# A nanobody against a DUF5655 protein, swap by swap

The starting design is a nanobody that rests all three CDR loops on its target, a DUF5655 domain-containing protein from an unclassified Chloroflexota. Every structure and binding effect described here is predicted by computation, not measured.

Target: MSVGLFNDKTNPPSEAQVLEAVGPKVHLWKQLLQVLRSQYRVIEDFKYLYGKRYGWALRFRVKSQLLVSLFPTQGGFVAQVNLGPEDIEQALALNPSDNIQKAIERANPYPEGRWLFISIETEEDLRDVQRLVEMRARSKRLV

Starting nanobody: EVQLVESGGGVVQPGGSLRLSCVASRISFDEYAMAWYRQTPGNQRDWLATIIGFGETEYADSVKGRFTVSRDNAKNTVYLQMNSLRPEDTALYYCRDETDEYWGQGTLVTVSS

A model of the two together, with the target as the first chain:
């Protein structure tokens, strides 16, 4: 099972296919895109990331570094946010939604931090992910 | 852009071991998926192993249990430890940045008695 719905490197999805896949969560998708584009100096591309276990994603970069990647799924999307260990501790201390807490717990803990993959299901999830993206932006000095 | 330099190839007898290195320049590659491939003459490059971010790994069935990919973030270096080598492991070995799709130059491994 891959993170994203579109896991064939040779068959990139169209924008229409991406929006259709996101489906009922398209309003959360569009809200997140709006925030990212308005708050950061992003460069976007749609890339086949990390291999077949992950797939095609809309990648947002600032100063040539990854800010966040969004993987369309069947009926939603997953946000990838990579955080260092101090940011992980801070994120947990803010008592995020259950969904965010579970994503942190599922992520492999490394000395350098964790790669978080968060299915954004609710407005609360969206707000928590926005906070995580800001933590990364500050830690990587992207703002 | 990423520049990748492989080293550590050489000649080894069957059953032997080698460790390959891949140094990535000009980035912290702990945000990157890095992979090892190999190629014999006249064939496509075959994927062997991937290491993602801080250390999550995946292996091709043909090398699982014999090859181990690892990394040293402080040195921007990815390693491929190859054990129990066989003549069919003879190939040109490449490091690849799977995130932005850059290739190294390759390092030759020859397994022969």
């Amino acid at each position: 099972m891959s993170v994203g719905l579109f896991n064939d490197k040779t068959n990139p999805p169209s924008e229409a296919q991406v929006l259709e896949a996101v489906g009922p969560k398209v309003h959360l998708w569009k809200q997140l895109l709006q925030v990212l584009r308005s708050q950061y100096r992003v460069i976007e591309d749609f890339k086949y990331l990390y291999g077949k276990r992950y797939g095609w994603a809309l990648r947002f970069r600032v100063k040539s570094q990854l800010l966040v990647s969004l993987f369309p799924t069947q009926g939603g999307f997953v946000a990838q946010v990579n955080l260092g260990p101090e940011d992980i501790e801070q994120a947990l201390a803010l008592n995020p939604s259950d969904n965010i807490q579970k994503a942190i717990e599922r992520a492999n803990p490394y000395p350098e931090g964790r790669w978080l993959f968060i299915s954004i299901e609710t407005e609360e999830d969206l707000r928590d992910v926005q906070r995580l993206v800001e933590m990364r932006a500050r830690s990587k000095r992207l703002v | 852009e990423v520049q990748l330099v492989e080293s550590g190839g050489g000649v080894v007898q069957p059953g032997g071991s080698l460790r390959l290195s891949c140094v990535a320049s000009r980035i912290s590659f702990d945000e990157y998926a890095m992979a090892w491939y190999r190629q014999t003459p006249g064939n496509q490059r075959d994927w062997l192993a991937t290491i993602i971010g801080f250390g999550e790994t995946e292996y091709a069935d043909s090398v699982k249990g014999r090859f181990t990919v690892s990394r040293d973030n402080a040195k921007n270096t990815v390693y491929l430890q190859m054990n129990s080598l066989r003549p069919e492991d003879t190939a040109l070995y490449y490091c690849r940045d799977e995130t932005d799709e850059y290739w190294g130059q390759g390092t030759l491994v020859t397994v022969s008695s």

Residues are numbered sequentially along each chain, not by an antibody scheme. In CDR1, Glu31 forms a salt bridge with target Arg136, and Ala33 lies against target Tyr50. In CDR2, Ile52 packs on target Tyr54 and Trp115, Phe54 covers the target loop from Tyr110 to Trp115, and Glu56 pairs with target Arg53. In CDR3, Asp100 pairs with target Arg59 and Arg61, and Glu101 with target Lys9.

Swaps are always in the nanobody. Each variant is made from, and compared with, the best design so far, called the baseline.

## The rim of the site and CDR1

The first variant combines Thr57→Tyr and Arg96→Tyr, and the predicted effect is neutral. Arg96 sits near target Lys9, so tyrosine removes a close pairing of positive charges, but it only grazes the lysine. Thr57 brushes target Arg53, while Tyr57 finds no lasting partner. The baseline stays.

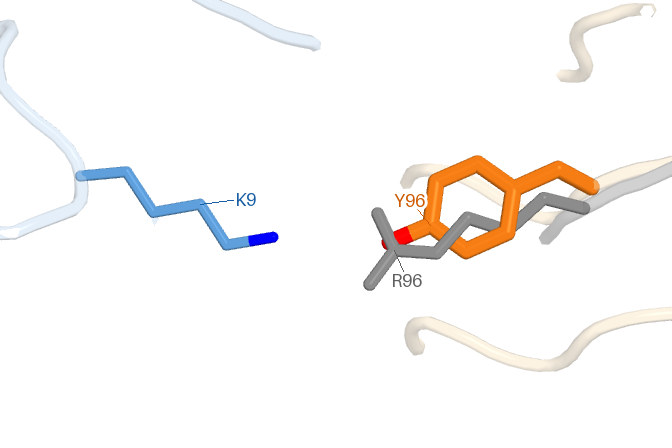
Arg96→Tyr beside target Lys9, with the old side chain in gray, the new one in orange and target residues in blue. The close-ups each come from a single predicted structure, whose polar contacts are dashed; the text counts only contacts that most of the models share.

With Glu31→Asp and Thr99→Val, the predicted effect is positive. The shorter acid keeps the salt bridge to target Arg136, adds a hydrogen bond to Asn82, packs on Leu66 and makes a backbone hydrogen bond to Tyr50. Where Thr99 only skims the target, Val99 packs on Tyr50 and bonds through its backbone to Lys47. The nanobody's Ile52 loses its packing on target Tyr54. Either swap could account for the gain, and both enter the baseline.

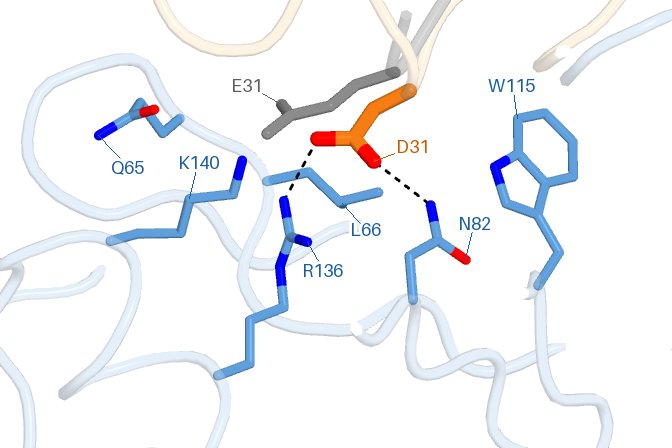
Glu31→Asp with target Leu66, Asn82, Arg136 and their neighbours.

Tyr32→Ile comes out neutral in the prediction. The tyrosine lightly touches target Tyr50, Arg59, Arg61 and Trp115, and isoleucine keeps only the touch on Trp115. The nanobody's Asp31 loses its hydrogen bonds and salt bridge, but Asp30 takes over target Arg136, which may compensate. The swap is not kept.

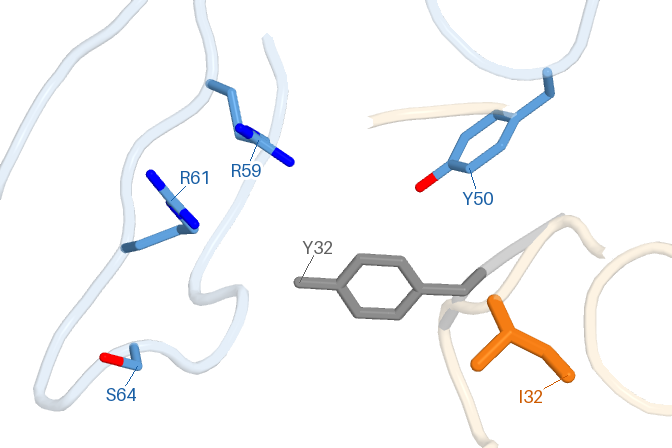
Tyr32→Ile near target Tyr50, Arg59 and Arg61.

## Around target Tyr50 and Trp115

For Ile52→Pro with Glu56→Leu, the predicted effect is strongly negative. In the baseline, Ile52 packs on target Tyr50 and Trp115, while Glu56 pairs with Arg53 and hydrogen-bonds to Tyr54. The variant has no reliable placement on the target, so its contacts cannot be read. Proline restricts the backbone and leucine cannot form a salt bridge, so either could be responsible. Both are dropped.

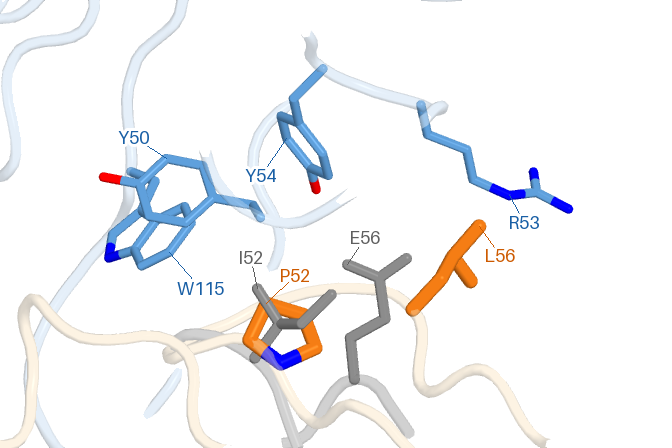
Ile52→Pro and Glu56→Leu with target Tyr50, Arg53, Tyr54 and Trp115.

Tyr32→Thr has a positive predicted effect. Threonine still brushes target Tyr50 and Trp115 and gives up the faint contacts with Arg59 and Arg61. Nothing new forms, so the contacts do not explain the gain, and size alone is a poor explanation because isoleucine is also smaller than tyrosine. Thr32 joins the baseline.

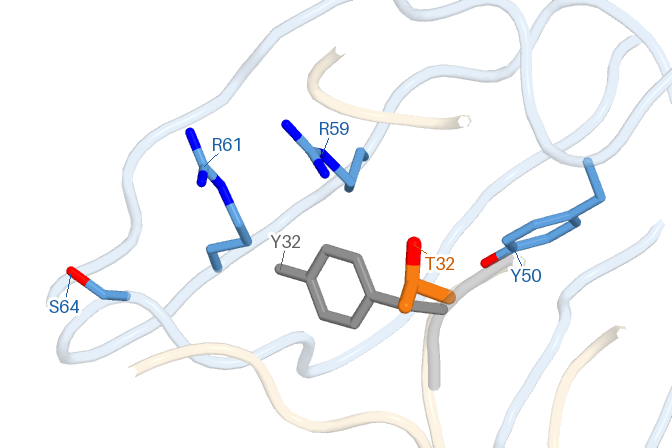
Tyr32→Thr near target Tyr50, Arg59 and Arg61.

## The target loop from Tyr110 to Trp115

Pairing Thr32→Tyr with Phe54→Tyr gives a negative predicted effect. The restored Tyr32 again touches the target only lightly. The nanobody's new Tyr54 packs on target Tyr110, Glu112, Gly113 and Trp115 as phenylalanine does, but misses Arg114. Undoing the gain at position 32 could explain the result without any harm from the added hydroxyl. Neither swap is kept.

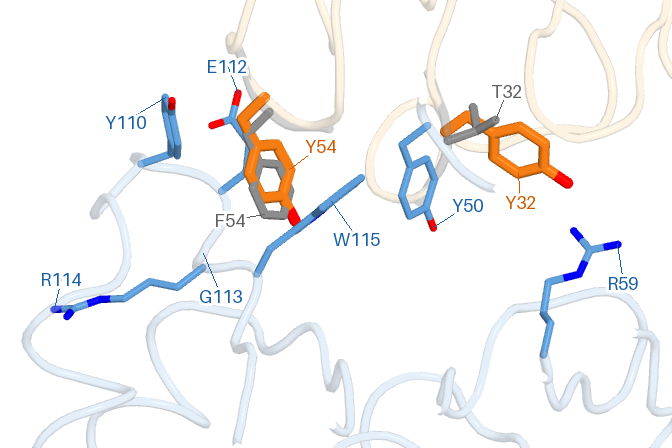
Phe54→Tyr and Thr32→Tyr with target Tyr50, Arg59 and the Tyr110 to Trp115 loop.

The predicted effect of Phe54→Glu on its own is negative. Glutamate still packs on target Tyr110 and Trp115 but lets go of Glu112, Gly113 and Arg114. The nanobody's Ser28 gains contacts with target Gln65 and Leu66, while its Glu58 loses a salt bridge to Arg53. On this baseline, the ring's wider coverage of the loop seems to matter, and Phe54 stays.

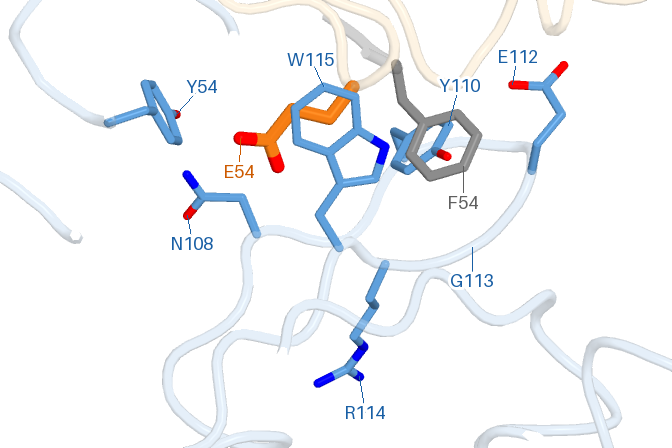
Phe54→Glu with target Asn108, Tyr110, Glu112 and Trp115.

Asp30→Phe is next, and its predicted effect is negative. Phenylalanine keeps the aspartate's backbone hydrogen bond to target Trp115 and adds packing from Glu112 through Trp115. However, the nanobody's Phe54 loses target Glu112, and its Glu58 again loses Arg53. The two rings may be competing for the same surface. The baseline is unchanged.

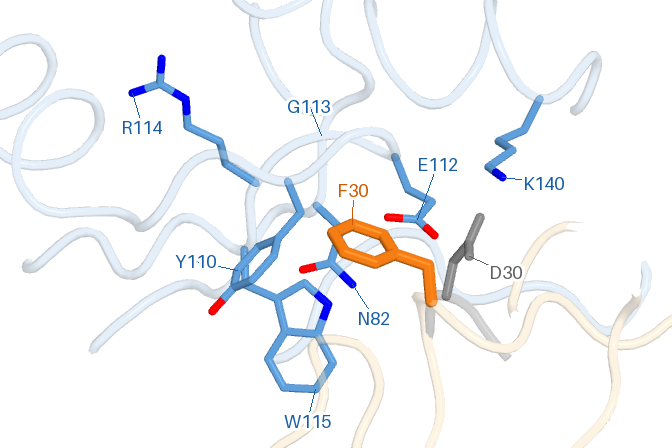
Asp30→Phe with target Asn82, Lys140 and the Tyr110 to Trp115 loop.

## Where CDR1 and CDR2 meet the target

The prediction for Ile52→Pro with Gly53→Ala is a large negative effect. Alanine packs on target Trp115, which glycine only grazes. Proline, though, makes no steady contact where isoleucine packs on target Tyr54 and Trp115, and the nanobody's Glu56 loses its hydrogen bond to that tyrosine. Proline is the likely cause, since both variants containing it fare badly, but it is never tested alone. Both swaps are discarded.

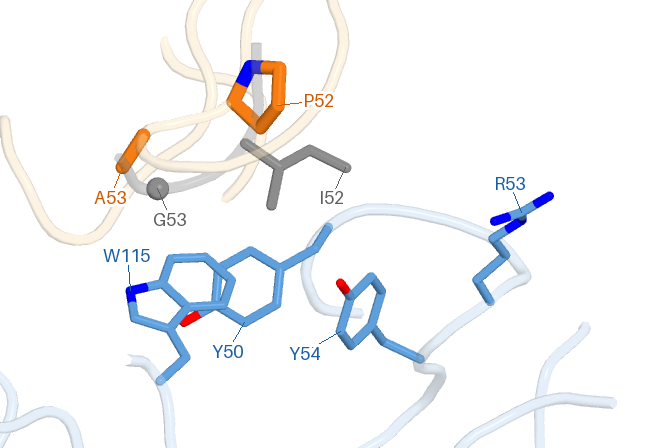
Ile52→Pro and Gly53→Ala with target Tyr50, Arg53, Tyr54 and Trp115.

Asp31→Met together with Ile52→Leu has a strongly negative predicted effect. Methionine packs on target Leu66, Gln80, Asn82 and Arg136, but gives up the aspartate's hydrogen bond to Asn82 and salt bridge to Arg136. Leucine trades target Trp115 for Tyr50, and the nanobody's Glu58 loses Arg53. Packing seems a poor substitute for polar bonds at position 31, though the leucine may share the blame. The baseline holds.

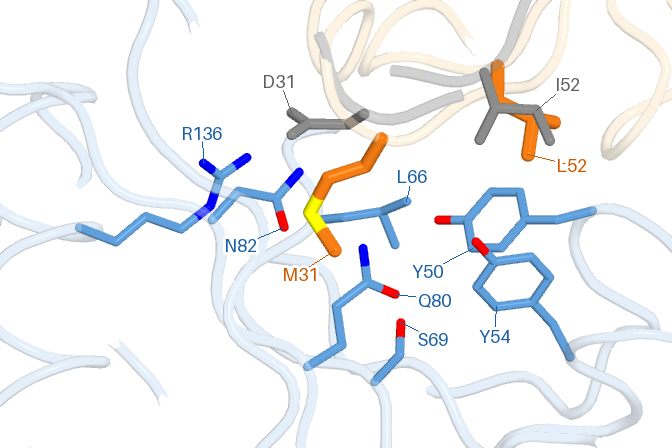
Asp31→Met and Ile52→Leu with target Tyr50, Tyr54, Asn82 and Arg136.

When Asp30→Phe, Gly53→Phe and Asp100→Glu come together, the predicted effect is positive. Phe30 keeps the backbone bond to target Trp115 and spreads over the loop, while Phe53 adds packing on Tyr110 and Glu112. Glu100 rests on target Gln65 in place of the aspartate's salt bridge to Arg59.

The whole nanobody shifts. Its Ser28 and Asp31 reach target Lys140, and its Trp47 meets Lys9, although Asp31 leaves Tyr50 and Leu66, and Phe54 leaves Glu112. Since Phe30 alone is unfavorable, the gain appears to depend on one or both companions. All three swaps are carried forward.

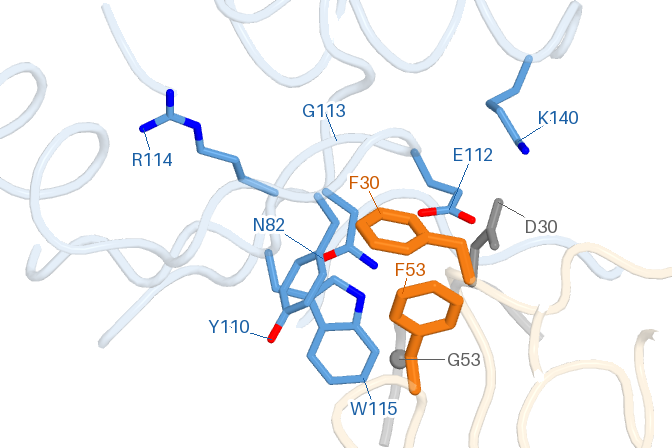
Asp30→Phe and Gly53→Phe with target Tyr110, Glu112, Trp115 and Lys140.

## CDR3 and the basic strands

Shortening both acids, Glu100→Asp and Glu101→Asp, produces a negative predicted effect. Asp100 only skims target Gln65 and its surroundings, where glutamate packs firmly. Asp101 keeps the salt bridges to target Lys47, Arg59 and Arg61, and remains near the like-charged Asp45. Lost reach at position 100 is a plausible cause, even though the nanobody's Glu98 and Val99 gain contacts. Both glutamates stay.

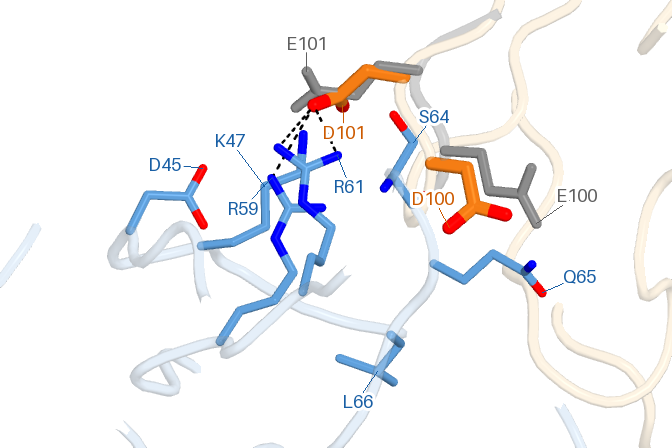
Glu100→Asp and Glu101→Asp with target Lys47, Arg59, Arg61 and Gln65.

For Glu101→Ser, the predicted effect is negative. Serine avoids the like charge of target Asp45, but it loses the salt bridges to Lys47, Arg59 and Arg61 and only brushes the arginines. The nanobody's Glu98 picks up Lys47, apparently too little to compensate. This single swap suggests that the basic cluster favors an acid here, and Glu101 remains.

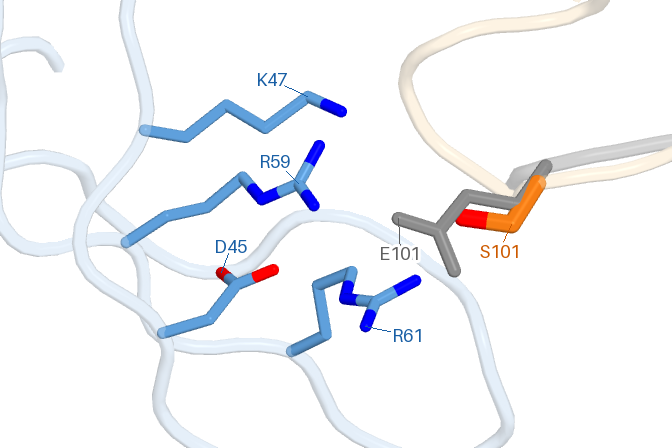
Glu101→Ser with target Asp45, Lys47, Arg59 and Arg61.

## Back around target Trp115

Thr32→Met with Phe54→Glu yields a positive predicted effect. Methionine, like threonine, just grazes target Trp115. Glu54 keeps the phenylalanine's packing on target Tyr110 and Trp115 and adds a hydrogen bond to Asn108. The nanobody's Phe30 gains target Asn82 and its Phe53 gains Trp115, while its Glu56 loses the hydrogen bond to target Tyr54.

Why does a swap that hurt earlier now fit? Phe30 and Phe53 now cover the loop, perhaps freeing position 54 for a polar role, though Met32 may also contribute. Both swaps enter the baseline.

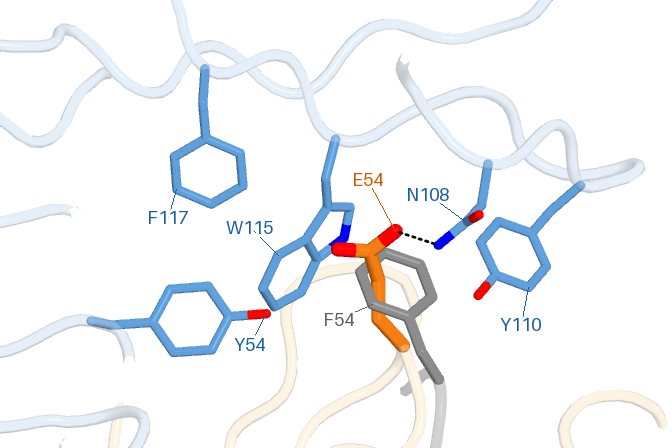
Phe54→Glu with target Asn108, Tyr110, Trp115 and Phe117.

With Phe30→Lys and Asp31→Leu, the predicted effect is negative and large. Lysine keeps only target Glu112 from the ring's broad footprint. Leucine abandons the aspartate's bonds to target Asn82, Arg136 and Lys140, moving onto Glu112 and Gly113 and taking over the backbone bond to Trp115. The nanobody shifts, and its Ser28 and Glu54 lose their hydrogen bonds. Removing two neighbouring anchors probably unseats CDR1, and neither swap is kept.

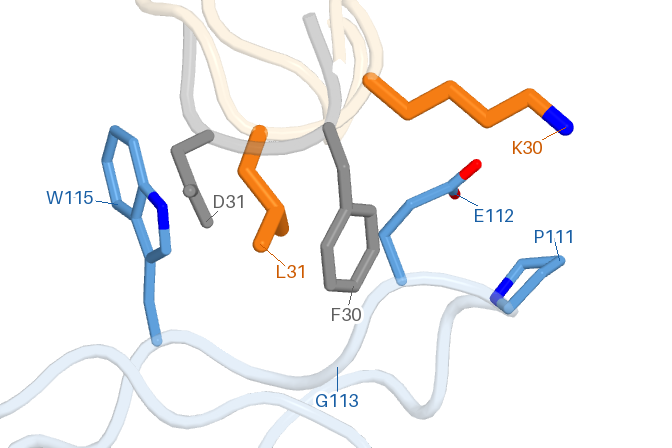
Phe30→Lys and Asp31→Leu near target Glu112, Gly113 and Trp115, with the old nanobody laid onto the new pose.

## What this target wants

The best design carries Phe30, Asp31, Met32, Phe53, Glu54, Val99 and Glu100. It is predicted to bind far better than the start, with a confidently modelled interface.

Final nanobody: EVQLVESGGGVVQPGGSLRLSCVASRISFFDMAMAWYRQTPGNQRDWLATIIFEGETEYADSVKGRFTVSRDNAKNTVYLQMNSLRPEDTALYYCRDEVEEYWGQGTLVTVSS

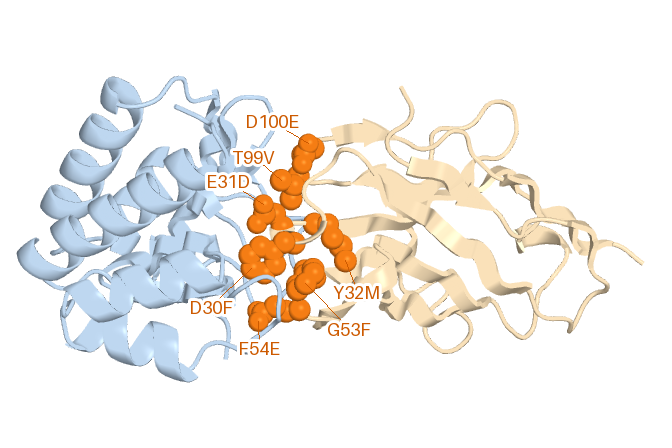
The final complex, with the target in pale blue, the nanobody in pale orange and side chains that differ from the start as orange spheres.

The predictions favor aromatic cover on the target's Tyr110 to Trp115 loop, supplied by Phe30 and Phe53 as part of a combined change. With those rings present, position 54 can be a glutamate reaching target Asn108. Beside them, every baseline keeps Ile52 against target Trp115 and Glu56 near Arg53.

Around this core, the predictions favor acids facing basic residues: Asp31 for target Arg136 and Lys140, and Glu101 for Arg59 and Arg61. Val99 and Glu100 supply CDR3 packing near target Leu66 and Gln65. Position 32 makes little contact, yet does better as threonine than as tyrosine.

The predictions disfavor variants with proline or leucine at 52 or a hydrophobic residue at 31, though these are only tested alongside other swaps. They also disfavor removing the charge at 101, and giving up the ring at 54 before other rings cover the loop.